Biochemist: The target is an immunity MXAN-0049 domain-containing protein from an unclassified Devosia, possibly just one domain: MSFYRLGFDHTIQPQWFLSEPTDEAGQAIDPRALTEGQSYIGPRPRKLTVLQQGLELDFSFGPFDMPVVRCRIGDALEELCGPSIERFPVHIAGVPGFEVLNVTSALDCFDYANSVYTLWPEGGDRPEKVGELRMVLELRIDPERVGNAHLFRVDGWPIALIASSFLKEVLEGTATGLTFTPV

The binder starts as this nanobody: QVQLVESGGGLVQAGGSLRLSCAASERTVDLKLMGWFRQAPGKEREFVAAINRSGDITDYADSVKGRFTISRDNNKNTISLQMNSLKPEDTAVYYCAARTRPALRLTKASADHWGQGTQVTVSS

Where is the site?

Structural biologist: It includes target Asp108 to Tyr112, Leu119, Glu122, Pro127 to Glu132, Arg145, Asp155 and Gly156, mostly in loops. Numbering is sequential, without an antibody scheme. All structures and binding effects here are computed predictions, not experimental findings.

Biochemist: The first trial is p.Val29Phe + p.Arg105Leu, in CDR1 and CDR3, with no reliable starting pose to supply contacts. Does binding go down?

Structural biologist: No, predicted binding goes up, making this the parent. Leu105 rests on target Val130 and Gly131, plausibly a nonpolar fit, while Phe29 makes no lasting contact. Neither mutation can be credited alone.

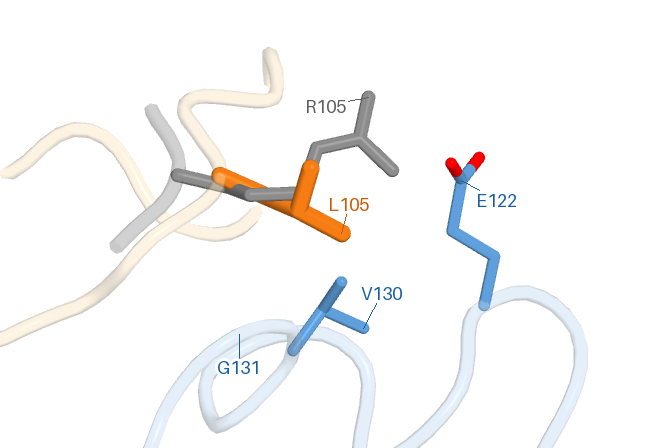
Position 105 in p.Arg105Leu, old side chain gray and new orange, with target Glu122, Val130 and Gly131 in blue. The close-ups each come from a single predicted structure, whose polar contacts are dashed; the discussion ignores those that don't recur across predictions.

Biochemist: In CDR3, Arg99 and Arg101 form salt bridges with target Glu132, and Ala109 touches target Pro127. With p.Arg99Lys + p.Arg101Pro + p.Ala109Gly, is binding tightened or loosened?

Structural biologist: Greatly loosened in the prediction, with no reliable pose. Lysine may not reproduce Arg99's additional hydrogen bonds to the target backbone at Glu128 and Val130, and proline removes a charge.

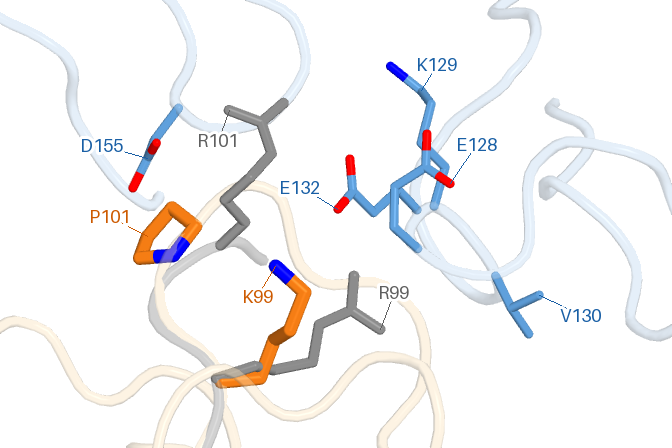
Mutations p.Arg99Lys + p.Arg101Pro on the parent's pose, with target Glu128, Val130 and Glu132.

Biochemist: Ser54 in CDR2 grazes target Arg145. Is p.Ser54Glu better, worse or a tie?

Structural biologist: Far worse, as modelled, with no dependable placement. That faint contact doesn't explain such a loss.

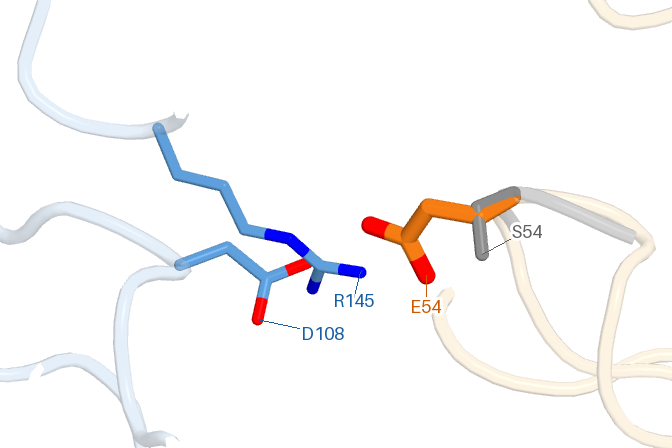
Mutation p.Ser54Glu on the parent's pose, with target Asp108 and Arg145.

Biochemist: Pro102 lies against target Asp155 and Gly156. If I change it along with Ser54 and the bridging Arg101, in p.Ser54Gly + p.Arg101Gly + p.Pro102Leu, does binding go down?

Structural biologist: Yes, predicted binding drops steeply, and the pose becomes uncertain. Losing both a charge and proline's rigidity may unsettle CDR3.

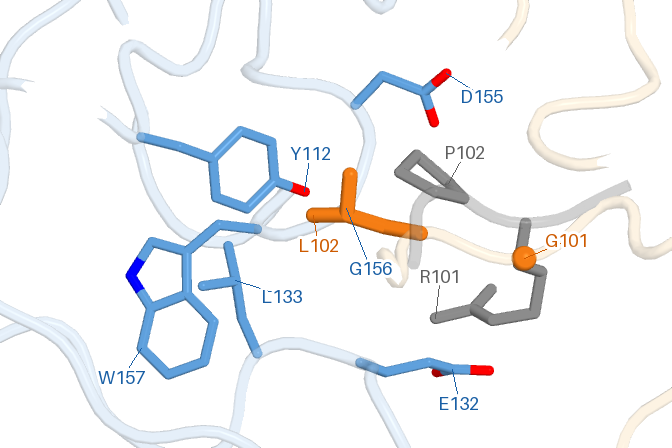
Mutations p.Arg101Gly + p.Pro102Leu on the parent's pose, with target Glu132, Asp155 and Gly156.

Biochemist: Leu33 in CDR1 has no stable target contact. Does p.Leu33Val tighten or loosen binding?

Structural biologist: It loosens it, by the look of the prediction. No clear pose remains, and the contacts offer no explanation.

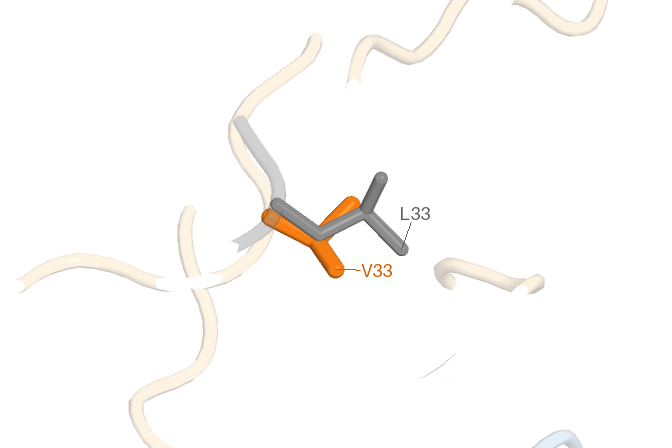
Mutation p.Leu33Val, with no target residue near enough to draw.

Biochemist: How would you tag p.Ser54Tyr + p.Arg99Ile, replacing the serine by target Arg145 and the backbone-binding arginine: better, worse or tie?

Structural biologist: Far worse, computationally, without a settled pose. Isoleucine cannot make Arg99's polar contacts, a likely cost, though tyrosine may contribute.

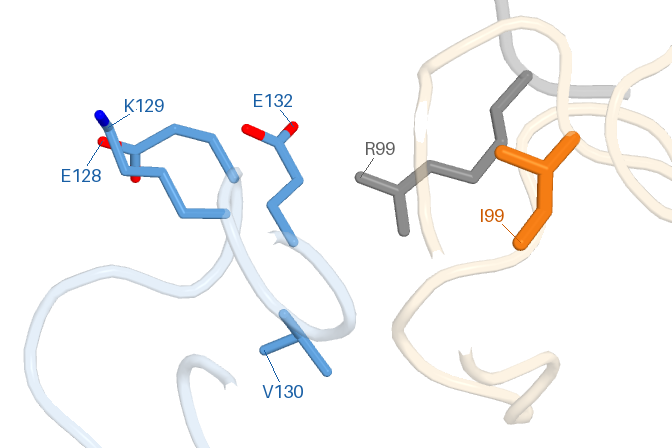
Mutation p.Arg99Ile, with target Glu128, Val130 and Glu132.

Biochemist: Next, p.Arg99His + p.Arg101Tyr + p.Leu105Asp replaces both bridges to target Glu132 and the leucine on target Val130. Does binding go down?

Structural biologist: Yes, it is predicted to plunge, leaving no trustworthy pose. A more negative loop probably suits this acidic patch poorly.

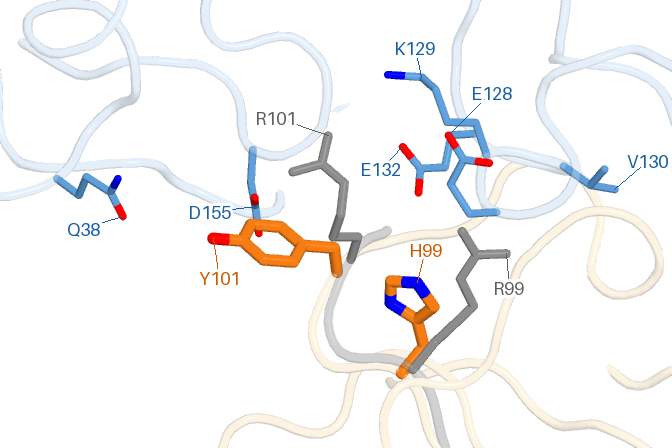
Mutations p.Arg99His + p.Arg101Tyr on the parent's pose, with target Glu128 and Glu132.

Biochemist: Asn52 in CDR2 makes no consistent target contact. With p.Asn52Phe, is binding tightened or loosened?

Structural biologist: Tightened, in the model, and this becomes the parent. Phe52 makes no consistent contact either, but neighbouring Arg53 now bridges to target Asp108, hydrogen-bonds to target Phe110's backbone and leans on target Tyr112. The ring may help position CDR2.

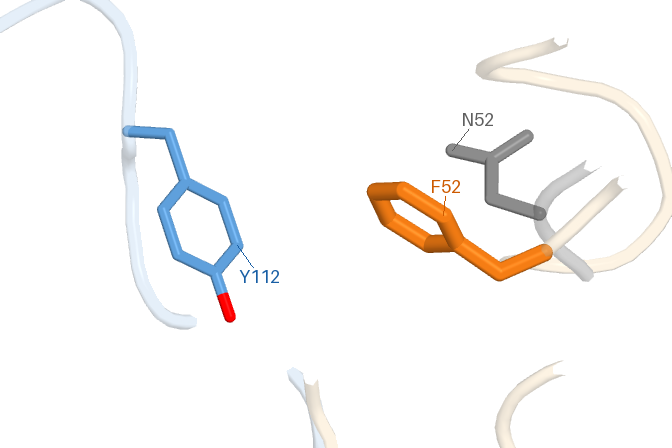
Mutation p.Asn52Phe, with target Tyr112.

Biochemist: Ser54 now lacks any regular target contact. On this parent, is p.Ser54Glu better, worse or a tie?

Structural biologist: Far worse again by prediction, with no credible pose. Repulsion from target Asp108 is possible in this setting, but unproven.

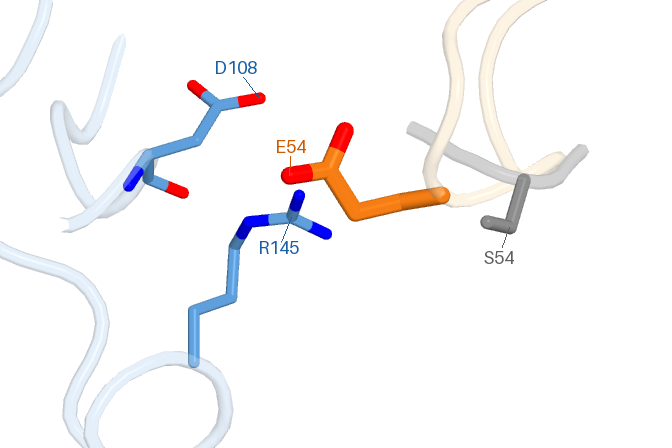
Mutation p.Ser54Glu on the parent's pose, with target Asp108 and Arg145.

Biochemist: Asp56 pairs with target Arg145, Arg99 with target Glu132, and Ala103 nestles against target Gly131 and Glu132. If I introduce p.Asp56Gly + p.Arg99Asp + p.Ala103Ser, does binding fall?

Structural biologist: Yes, computed binding falls sharply, and placement is unclear. Removing two salt bridges and reversing a charge is the likely cause.

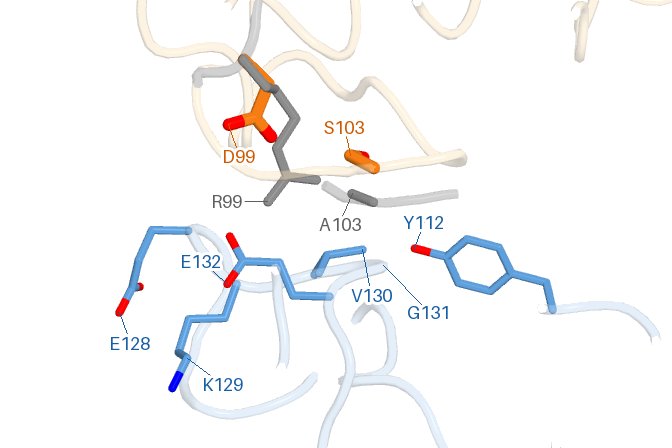
Mutations p.Arg99Asp + p.Ala103Ser on the parent's pose, with target Glu128, Gly131 and Glu132.

Biochemist: Leu104 sits on target Tyr112 and Leu119, Ala103 on target Gly131, and Ala109 on target Pro127. Does p.Ala103Arg + p.Leu104Tyr + p.Ala109Ser tighten or loosen binding?

Structural biologist: It loosens it greatly, as modelled, with no convincing pose. The larger side chains may crowd a close fit.

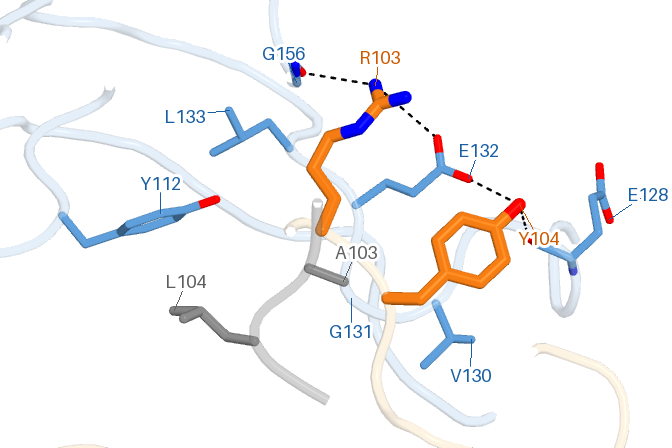
Mutations p.Ala103Arg + p.Leu104Tyr, with target Tyr112, Gly131 and Glu132.

Biochemist: Arg101 and Ala103 both touch target Glu132. Is p.Arg101Tyr + p.Ala103Gln better, worse or a tie?

Structural biologist: Far worse is the prediction, with the pose unresolved. Lost charge, added bulk or both could be responsible.

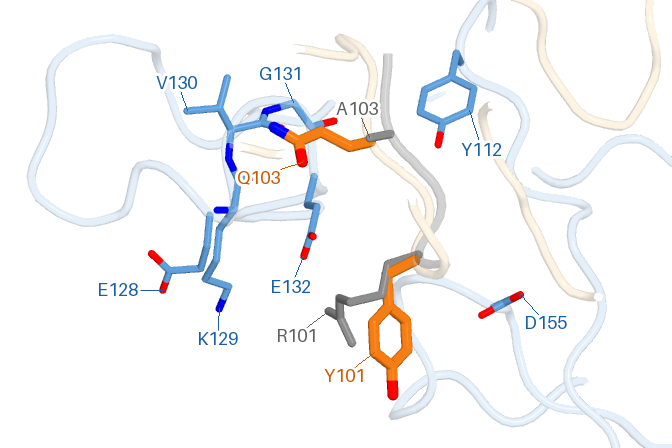
Mutations p.Arg101Tyr + p.Ala103Gln on the parent's pose, with target Gly131 and Glu132.

Biochemist: Besides touching target Tyr112 and Leu119, Leu104 shares a backbone hydrogen bond with target Gly131. Does p.Leu104Ala lower binding?

Structural biologist: Yes, predicted binding drops. Alanine keeps that bond and the Tyr112 contact but loses Leu119, and Leu105 loses its contacts with target Glu122 and Val130. Leucine's nonpolar reach probably seats this stretch.

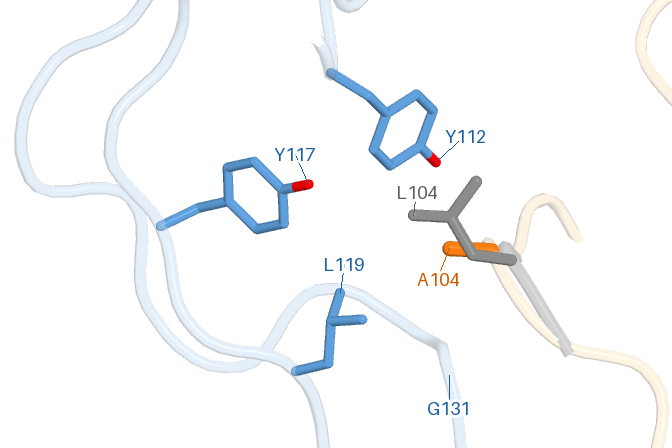
Mutation p.Leu104Ala, with target Tyr112, Leu119 and Gly131.

Biochemist: Arg53 holds target Asp108 and Phe110, Ala103 meets target Gly131, and Leu105 meets target Glu122 and Val130. With p.Arg53Lys + p.Ala103Thr + p.Leu105Val, is binding tightened or loosened?

Structural biologist: Much loosened, computationally, with no assured pose. Lysine may miss arginine's hydrogen bonds, or the beta-branched replacements may fit poorly.

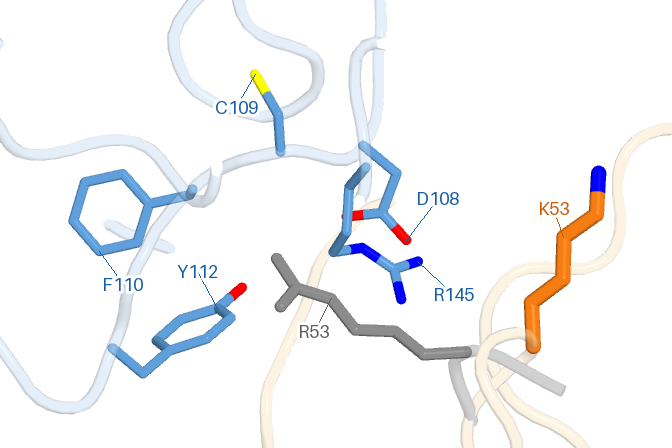
Mutation p.Arg53Lys on the parent's pose, with target Asp108, Phe110 and Tyr112.

Biochemist: Ser110 touches target Glu128. Changing it with those same Ala103 and Leu105 contacts gives p.Ala103Arg + p.Leu105Arg + p.Ser110Gly. Better, worse or tie?

Structural biologist: Far worse in the model, which cannot place it reliably. Crowding at binder position 103 is plausible, though not isolated.

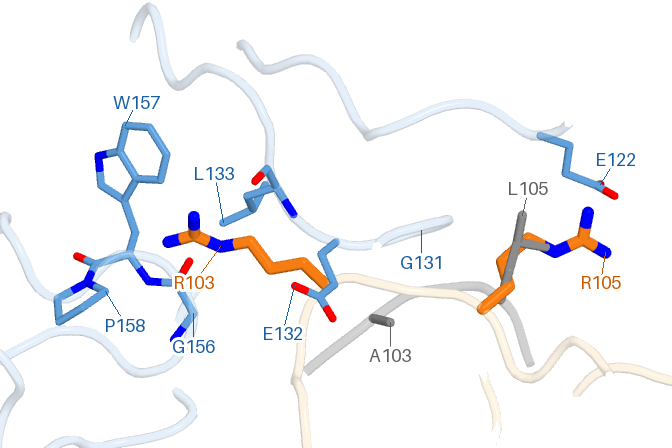
Mutations p.Ala103Arg + p.Leu105Arg on the parent's pose, with target Glu122, Gly131 and Glu132.

Biochemist: Ser54 still lacks a partner, Arg101 bridges to target Glu132, and Leu105 touches target Glu122 and Val130. If I introduce p.Ser54Glu + p.Arg101Lys + p.Leu105Arg, does binding go down?

Structural biologist: No, predicted binding goes up, giving a new parent. Glu54 pairs with target Arg145, and Arg105 with target Glu122 while lying along target Val130 and Gly131. Lys101 touches target Glu132 without bridging. The new charge pairs may compensate, but Glu54 alone was harmful, so context seems to matter.

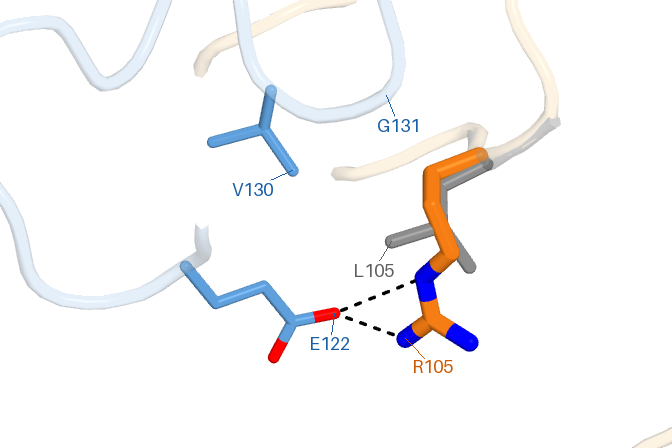
Mutation p.Leu105Arg, with target Glu122, Val130 and Gly131.

Biochemist: Unlike Lys101 on target Glu132, Leu33 and CDR3's Ala111 have no persistent contacts. Does p.Leu33Val + p.Lys101Arg + p.Ala111Val tighten or loosen binding?

Structural biologist: It tightens it, by prediction, and all three carry forward. Arg101 regains its bridge to target Glu132, Glu54 loses its own, and neither valine engages the target steadily. The restored bridge may help, but the contacts don't explain why Val33 is now tolerated.

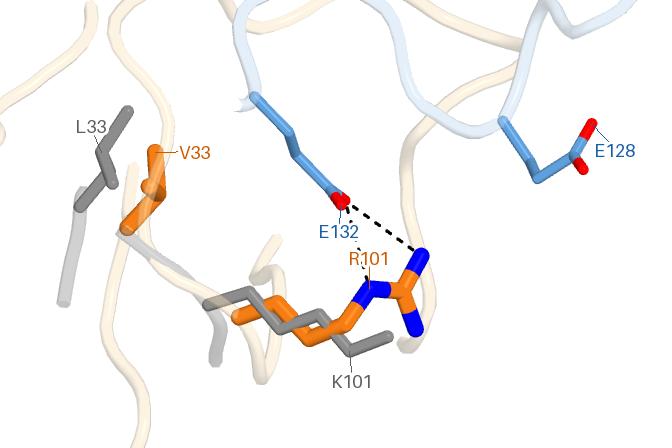
Mutations p.Leu33Val + p.Lys101Arg, with target Glu128 and Glu132.

Biochemist: Asp56 pairs with target Arg145, while Arg101 and Ala103 meet target Glu132. Is p.Asp56Gly + p.Arg101Gly + p.Ala103Glu better, worse or a tie?

Structural biologist: Far worse, as computed, with no firm pose. It probably suffers from removing two bridges and putting an acid beside target Glu132.

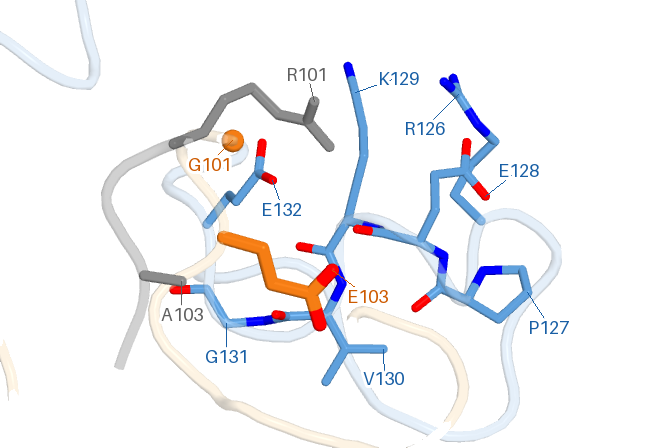
Mutations p.Arg101Gly + p.Ala103Glu on the parent's pose, with target Glu128, Gly131 and Glu132.

Biochemist: Which design is best overall?

Structural biologist: The one carrying p.Val29Phe + p.Leu33Val + p.Asn52Phe + p.Ser54Glu + p.Ala111Val, with Arg101 and Arg105 restored. It has a confidently modelled interface and is predicted to bind far better than the start: QVQLVESGGGLVQAGGSLRLSCAASERTFDLKVMGWFRQAPGKEREFVAAIFREGDITDYADSVKGRFTISRDNNKNTISLQMNSLKPEDTAVYYCAARTRPALRLTKASVDHWGQGTQVTVSS

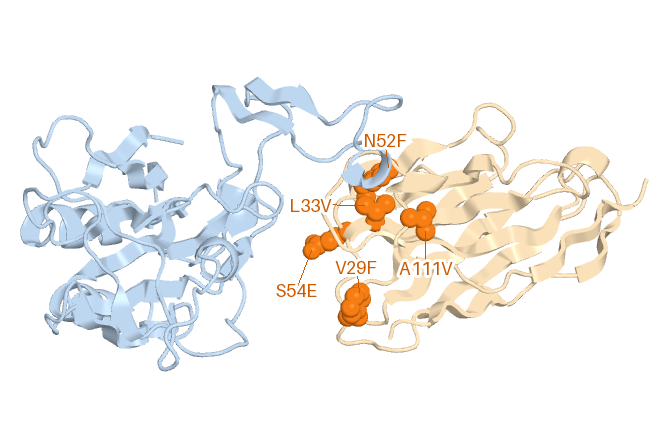
The final complex, target pale blue and binder pale orange, with side chains differing from the start as orange spheres.

Biochemist: What does this target want from a binder?

Structural biologist: The predictions favor arginines facing its acids: Arg99 and Arg101 at target Glu132, Arg53 at target Asp108, and Arg105 at target Glu122, although leucine also serves there. Lys32 pairs with target Asp155, and Asp56 with target Arg145.

They also favor a close-fitting CDR3, with Pro102, a small Ala103, a full-sized nonpolar Leu104 on target Tyr112 and Leu119, and Ala109 and Ser110 against target Pro127 and Glu128. In CDR2, Phe52 appears to help indirectly. They disfavor trimming Leu104 or adding Glu54 alone and, judging only from combined mutations, enlarging Ala103 or stripping positive charge from CDR3.